# Designing a nanobody against a bacterial response regulator domain

The starting design is a nanobody (VHH) seated against a mostly helical surface of its target, a bacterial response regulatory domain-containing protein.

Target sequence: MKKKFNILIVDDDPQIHKIIGKMLPMETYTVRSSFSGPEALLNIEKEKPDLVILDIMMPKVSGIEVCNKIKGNQATSDIMVLILSAKDAQEDRIEGLAHGADDYIAKPFHMRHLIRKIEHMLQNKNSMTVSQ

Starting nanobody: EVQLVESGGGQVETGGSLRLSCQASGSTTSDFNIAWFRQRPGKEREFVATIFGGGETTTYGSSVKGRFTISRDNAKSTVYLQMNSLKPEDTAVYYCYANLGSRRSWGQGTQVTVSS

This is the structural model for those sequences.
Amino acid sequence: MKKKFNILIVDDDPQIHKIIGKMLPMETYTVRSSFSGPEALLNIEKEKPDLVILDIMMPKVSGIEVCNKIKGNQATSDIMVLILSAKDAQEDRIEGLAHGADDYIAKPFHMRHLIRKIEHMLQNKNSMTVSQ
Amino acid sequence: EVQLVESGGGQVETGGSLRLSCQASGSTTSDFNIAWFRQRPGKEREFVATIFGGGETTTYGSSVKGRFTISRDNAKSTVYLQMNSLKPEDTAVYYCYANLGSRRSWGQGTQVTVSS
Repeated sequence: MKKKFNILIVDDDPQIHKIIGKMLPMETYTVRSSFSGPEALLNIEKEKPDLVILDIMMPKVSGIEVCNKIKGNQATSDIMVLILSAKDAQEDRIEGLAHGADDYIAKPFHMRHLIRKIEHMLQNKNSMTVSQ
Repeated sequence: EVQLVESGGGQVETGGSLRLSCQASGSTTSDFNIAWFRQRPGKEREFVATIFGGGETTTYGSSVKGRFTISRDNAKSTVYLQMNSLKPEDTAVYYCYANLGSRRSWGQGTQVTVSS
């Protein structure tokens, strides 16, 4: 039986969790939710995900801080981070990438584009591990 | 206040190598993340690599992974980008970048040109 990929969605907007969770095939993915940065960091510590979908615009503890903590720690730096950003937020995308995010997608997003990005990110992670 | 100055750009043939330097003044480079971005003509800035503060953890953009290496020399307050197996599509202005919380700092840029 193939092991499912573990996806953690981190966004303070409940609608994002519903939309993404509905569209990710349950036979391929196990999807978890965190609605704040501090909650996300605790959930990552409890069970390490394969990929985090991370809203950069959360109040108080920004997605930038979460990304930096994930990528700056060797125990978690292999977690793939996909940033959700506003369409016009180039500076926020620059900041996320500078803190180690692996890719970004603008809100609102097309679900096919999101799924394709997740597939490619997880394929690249496995390919890097096997090839190198 | 941290000032960033890039150097080491130039012209090189396909398959060649260059090493870029990003020298920080006003603070040590070990305390914060230093990143490289590049901008090709008519394109948006593209992420290249980051070295994280507090250690030696690094990340790379997919187009450069395996070919470029970012490193830090704390004694010289300098971050390096070693670029190997260069391709014409690596031709760009390379910028170093730091964010110190409330303040963002970019270097002036250094041109890298890879001829076929």

Residues are numbered sequentially along each chain, without an antibody numbering scheme. All structures and binding outcomes are computed, and none has experimental support.

The binder's Ala35, Phe37, Phe47, Thr50, Tyr97 and Trp106 cover a hydrophobic patch made of target Ile94, Leu97 and Ala98. In CDR3, Tyr97 and Asn99 hydrogen-bond to target Glu95, while Arg104 forms salt bridges with target Glu91 and Glu95. Asn33 in CDR1 hydrogen-bonds to target Asn68, and Phe52 in CDR2 rests against target Lys71, Gly72 and His99.

Every substitution is in the binder. Each trial is built on and compared with the baseline, the best design so far.

## Trial 1

What would you expect from applying Thr29Ile and Asn99Ile to the binder?

Result: Expect stronger binding, probably. In CDR3, Ile99 gives up asparagine's hydrogen bond to target Glu95 but lies against both Glu95 and His99, while binder Tyr97 loses contact with Glu95. Position 29 makes no lasting contact either way, so the added nonpolar packing at 99 is the likelier cause. Both substitutions enter the baseline.

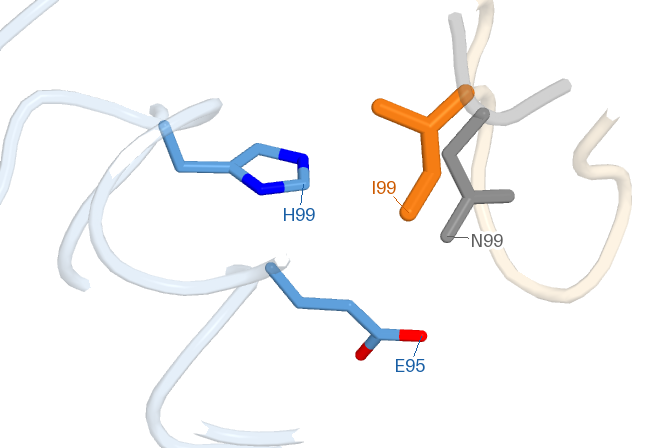
Asn99Ile beside target Glu95 and His99, with the old side chain gray, the new one orange and target residues blue. Throughout, dashed lines are the polar contacts of just the one model drawn; the description keeps to bonds found in a majority of the models.

## Trial 2

Do Thr50Asn, Phe52Trp, Tyr97Phe and Ile99Arg together strengthen binding?

Result: No, predicted binding gets much weaker. No reliable binding arrangement emerges. The substitutions disturb the binder's contacts with target Ile94, Ala98 and His99 all at once, so none can be singled out.

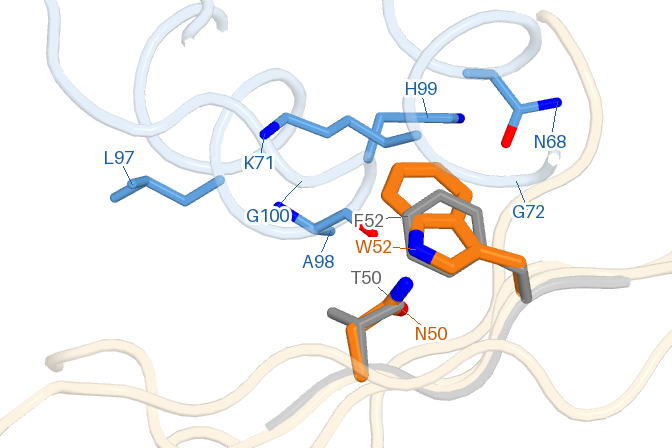
Phe52Trp and Thr50Asn laid onto the baseline pose, near target Lys71, Ala98 and His99.

## Trial 3

Assess Asn33Leu with Phe52Gly: do they damage binding?

Result: They do; modelled binding suffers badly. The variant has no convincing placement on the target. Leucine cannot reproduce Asn33's hydrogen bond to target Asn68, and glycine removes the ring that covered target Lys71 and His99. Either loss could matter.

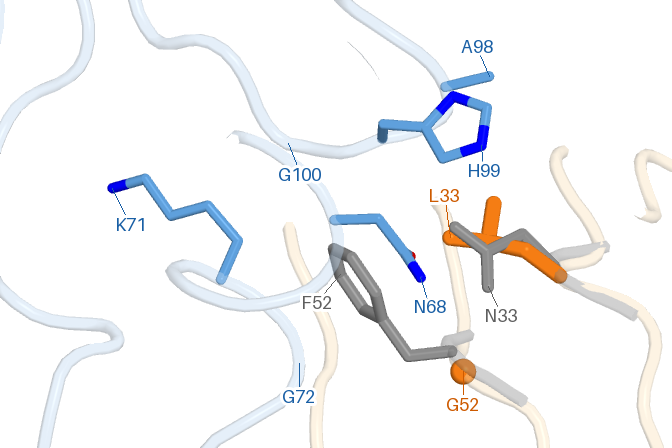
Phe52Gly and Asn33Leu laid onto the baseline pose, near target Asn68, Lys71 and His99.

## Trial 4

What would you expect from Gly54Ala and Arg104Lys?

Result: Expect binding to strengthen. Lys104 keeps arginine's salt bridge to target Glu95, Ala54 in CDR2 just grazes target Gly72, and binder Phe37 loses contact with target Ala98. These small shifts do not clearly explain the gain. Both substitutions are carried forward.

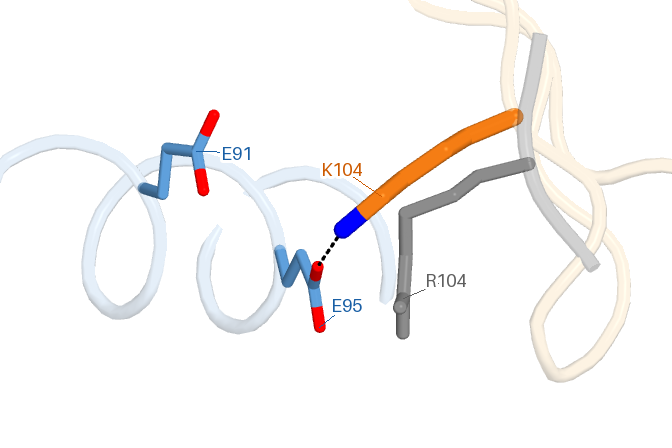
Arg104Lys beside target Glu91 and Glu95.

## Trial 5

Do Gly53Ala and Gly55Thr strengthen binding?

Result: No, predicted binding gets weaker. Yet Thr55 gains a hydrogen bond to the backbone of target Lys71 and touches target Gly72 and Gln74, while position 53 stays out of steady contact. The contacts do not account for the decline; replacing these glycines may strain the CDR2 turn.

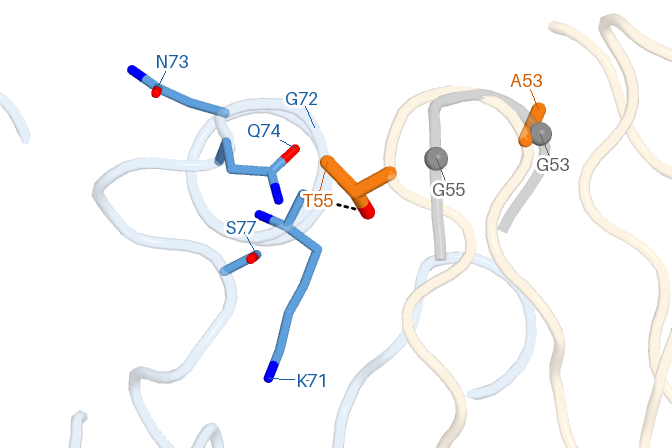
Gly55Thr and Gly53Ala near target Lys71, Gly72 and Gln74, with the old binder laid onto the new pose.

## Trial 6

Assess Asn33Ser with Lys104Pro: do they damage binding?

Result: They do; computed binding falls sharply. No dependable pose is found. In this baseline, Asn33 hydrogen-bonds to target Asn68 and the backbone of target Ala98, which serine may be too short to reach. Proline removes the charge facing target Glu95 and could also distort CDR3.

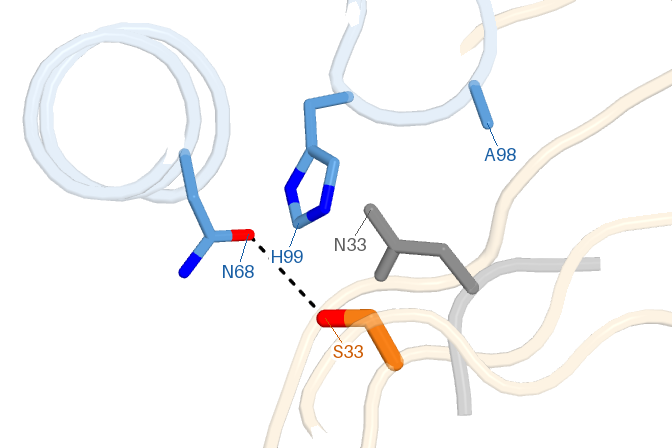
Asn33Ser near target Asn68, Ala98 and His99.

## Trial 7

What would you expect from Thr57Gln and Tyr97Arg?

Result: Expect much weaker binding. Arg97 forms salt bridges with target Glu91 and Glu95 but abandons tyrosine's packing on target Ile94 and Ala98. In CDR2, Gln57 trades threonine's hydrogen bond to the target Lys71 backbone for one to Ser77. The new polar contacts apparently cannot repay these losses.

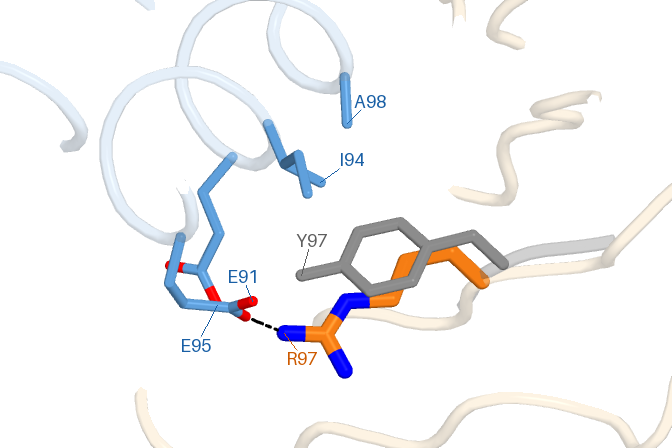
Tyr97Arg among target Glu91, Ile94, Glu95 and Ala98.

## Trial 8

Do Thr59Gly and Ile99Leu strengthen binding?

Result: No, predicted binding gets far weaker. Gly59 in CDR2 loses threonine's contact with target Gly100. Leu99 touches target Glu95 and His99 as isoleucine did, but binder Asn33 switches a hydrogen bond from the target Ala98 backbone to His99. The missing side chain at 59 or leucine's different branching could be responsible.

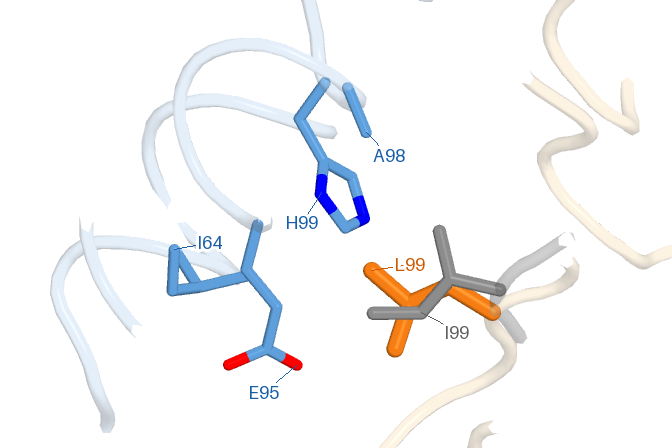
Ile99Leu beside target Glu95, Ala98 and His99.

## Trial 9

Assess Asn33Thr with Thr50Gly: do they damage binding?

Result: They do; modelled binding suffers severely. The binder finds no credible position. Baseline Thr50 sits against target Ala98 and hydrogen-bonds to the target Leu97 backbone, and a glycine has no side chain for either job. Threonine at 33 may also fall short of target Asn68.

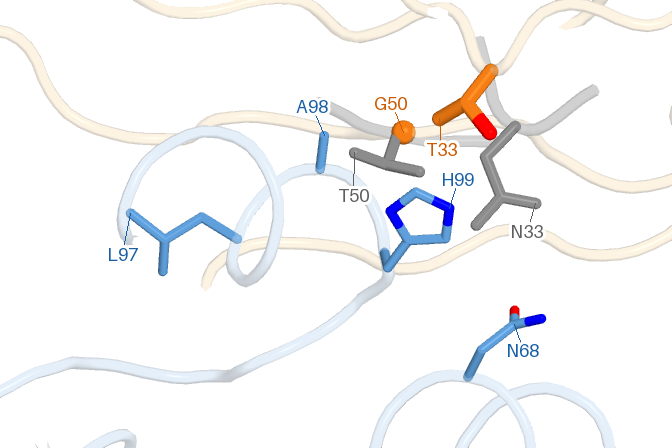
Asn33Thr and Thr50Gly near target Asn68, Leu97 and Ala98.

## Trial 10

What would you expect from Glu56Tyr and Tyr97Asp?

Result: Expect far weaker binding. The complex cannot be modelled with confidence. Binder Glu56 had no steady contact, so suspicion falls on Asp97, which removes the ring covering target Ile94 and Ala98 and brings negative charge near target Glu95.

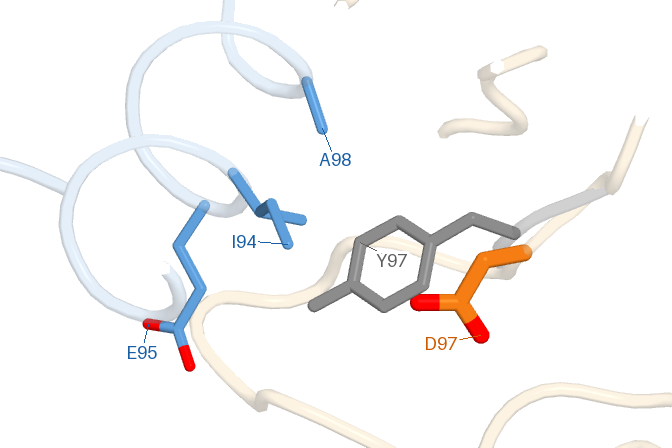
Tyr97Asp laid onto the baseline pose, near target Ile94, Glu95 and Ala98.

## Trial 11

Do Phe52Leu and Lys104Arg strengthen binding?

Result: No, predicted binding stays about the same. Leu52 keeps contact with target Lys71 and His99 while letting go of Asn68, Gly72 and Gly100, and Arg104 preserves the salt bridge to target Glu95. This suggests that position 52 needs no aromatic ring and that either basic residue serves at 104. The baseline is unchanged.

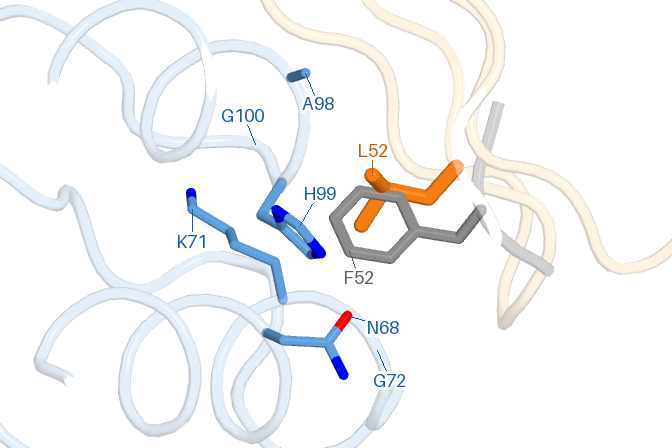
Phe52Leu near target Asn68, Lys71, Gly72 and His99.

## Trial 12

Assess Asp31Leu, Phe52Ile, Glu56Gly and Thr59Asn together: do they damage binding?

Result: They don't; predicted binding improves. Where threonine simply touched target Gly100, Asn59 hydrogen-bonds to target Asp102 and the backbones of Gly100 and Ala101. Ile52 holds target Lys71 and His99, and binder Thr57 gains contact with target Ser77, though binder Asn33 loses its bond to the target Ala98 backbone. Positions 31 and 56 make no lasting contact.

An amide suits a loop with exposed backbone groups, so Asn59 plausibly contributes, but its effect is not isolated. All four substitutions join the baseline.

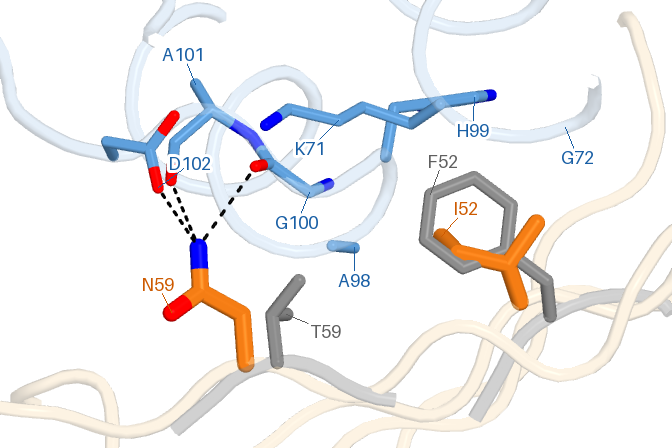
Phe52Ile and Thr59Asn near target Lys71, His99, Gly100, Ala101 and Asp102.

## Trial 13

What would you expect from Thr50Ile, Thr57Gln, Asn59His and Ile99Gly?

Result: Expect binding to weaken greatly. The binder shifts to a different pose, with Gln57 meeting target His120 and His59 meeting target Leu97, Asp103 and Tyr104. Ile50 cannot make threonine's backbone hydrogen bond, and Gly99 only brushes target Ala98. Removing several anchors together probably lets the binder slide.

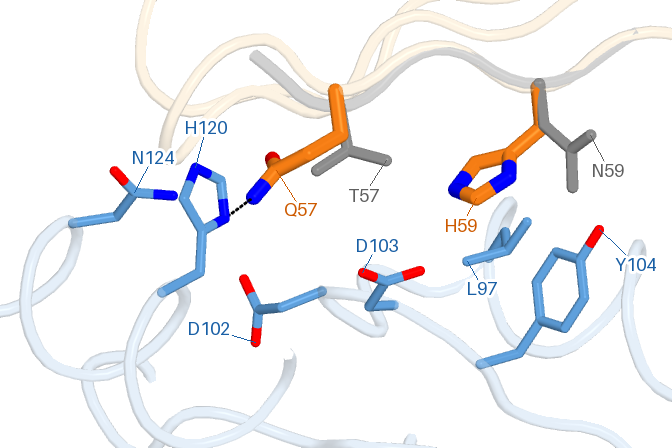
Asn59His and Thr57Gln near target Leu97, Asp103, Tyr104 and His120, with the old binder laid onto the new pose.

## Trial 14

Do Thr57Trp and Lys104His strengthen binding?

Result: No, computed binding gets weaker. Trp57 lies against target Lys71 and Ser77 but lacks threonine's hydrogen bond to the Lys71 backbone. His104, shorter than lysine and mostly uncharged, loses the salt bridges to target Glu91 and Glu95. Binder Asn59 also drops its bond to target Gly100. Added bulk seems a poor exchange for these polar links.

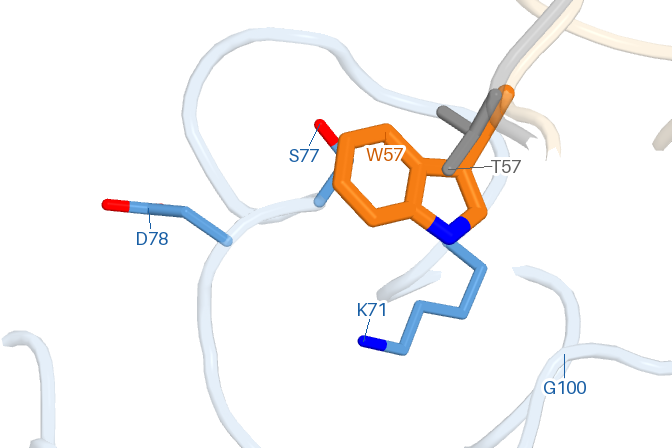
Thr57Trp near target Lys71, Ser77 and Asp78.

## Trial 15

Assess Asn33Asp with Thr57Leu: do they damage binding?

Result: They do; predicted binding suffers heavily. Asp33 hydrogen-bonds to target His99 instead of Asn68. Leu57 touches target Lys71 without bonding to its backbone, and binder Ile52 loses Lys71. Together these changes appear to loosen the hold on the helix bearing target Asn68 and Lys71.

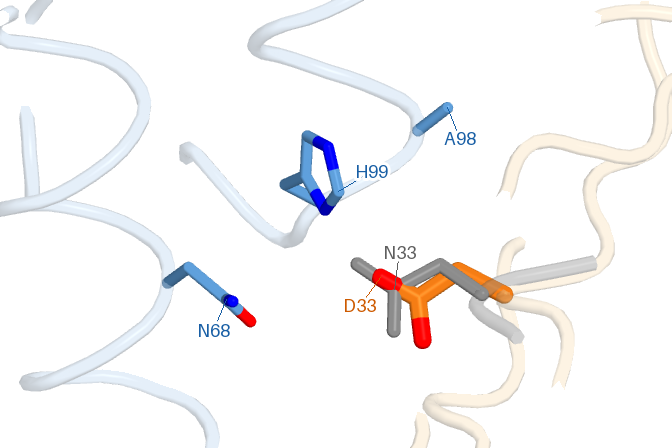
Asn33Asp near target Asn68, Ala98 and His99.

## Trial 16

What would you expect from Asn33Asp and Tyr97Ile?

Result: Expect a large drop in binding. The pose changes, and Asp33 leaves target Asn68 for a salt bridge with target Arg93. Ile97 keeps target Ala98 but loses Ile94, suggesting that a smaller hydrophobic side chain may not span the patch as tyrosine does.

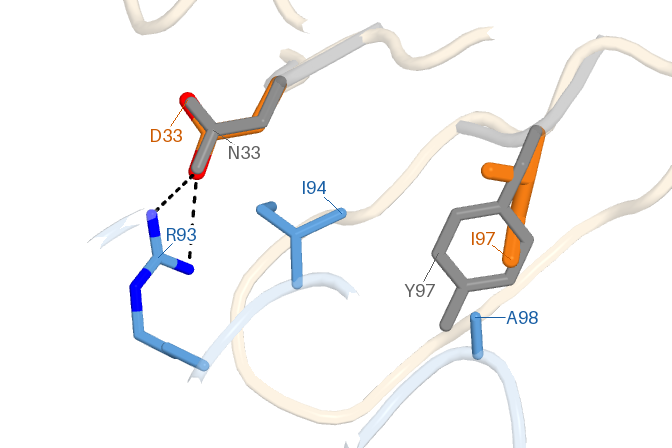
Asn33Asp and Tyr97Ile near target Arg93, Ile94 and Ala98, with the old binder laid onto the new pose.

## Trial 17

Do Thr57His and Ile99Glu strengthen binding?

Result: No, modelled binding gets much weaker. No trustworthy pose remains. Glu99 puts negative charge where isoleucine lay against target Glu95, which could cause repulsion, and His57 removes the hydroxyl suited to the target Lys71 backbone.

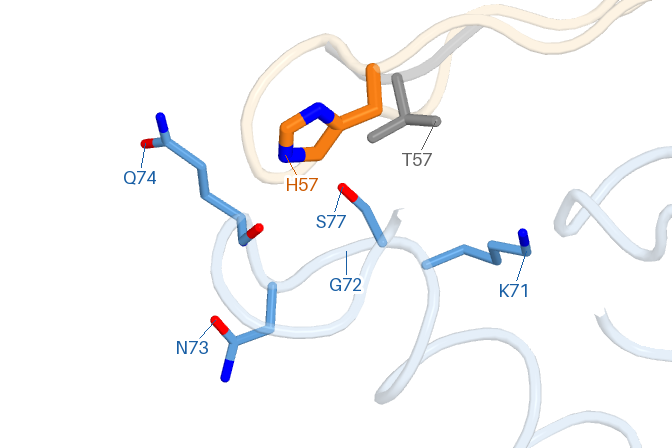
Thr57His near target Lys71, Gln74 and Ser77.

## Trial 18

Assess Thr50Asn with Lys104Leu: do they damage binding?

Result: They do; predicted binding falls steeply. The binder cannot be placed reliably. Leu104 has no charge to pair with target Glu91 and Glu95, and Asn50, though polar, may not match threonine's combination of packing and hydrogen bonding at target Ala98.

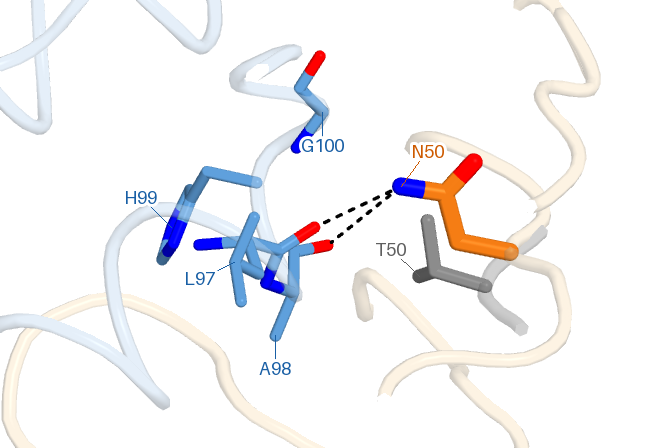
Thr50Asn near target Leu97, Ala98 and His99.

## The final design

The best design overall comes from trial 12 and carries Thr29Ile, Asp31Leu, Phe52Ile, Gly54Ala, Glu56Gly, Thr59Asn, Asn99Ile and Arg104Lys. It is predicted to bind far better than the start, although confidence in its interface is only moderate.

Final nanobody: EVQLVESGGGQVETGGSLRLSCQASGSTISLFNIAWFRQRPGKEREFVATIIGAGGTTNYGSSVKGRFTISRDNAKSTVYLQMNSLKPEDTAVYYCYAILGSRKSWGQGTQVTVSS

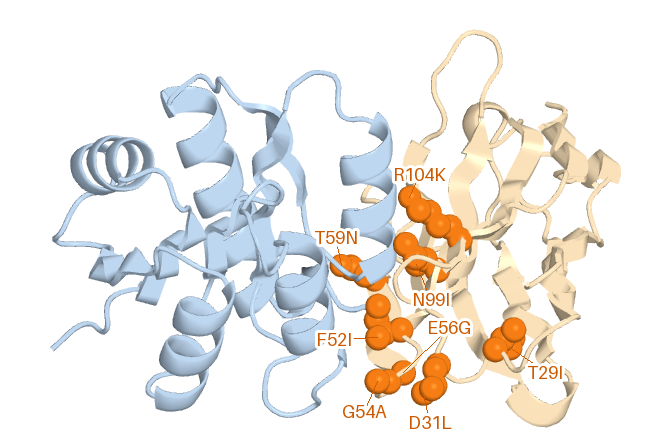
The final complex, with the target pale blue, the binder pale orange and side chains that differ from the start as orange spheres.

## What this target wants

Because substitutions always came in groups, these preferences are inferences. The predictions favor hydrophobic cover for target Ile94, Leu97 and Ala98, supplied by binder Ala35, Phe37, Phe47, Tyr97 and Trp106. They also favor isoleucine at binder position 99, against target Glu95 and His99. At binder position 52, isoleucine, leucine or phenylalanine can cover target Lys71 and His99.

Around that core, they favor compact, neutral hydrogen-bonding side chains on the binder: Asn33 for target Asn68, Thr50 for the Ala98 backbone, Thr57 for the Lys71 backbone, and Asn59 for the loop from Gly100 to Asp102. Target Glu91 and Glu95 are best met by lysine or arginine at binder position 104.

The predictions argue against charge at binder positions 97 and 99, loss of the positive charge at 104, larger side chains at 57, and glycine at 50, 52, 59 or 99. Every variant replacing binder Asn33, Thr50 or Tyr97 is predicted to bind far worse, even when it gains a salt bridge.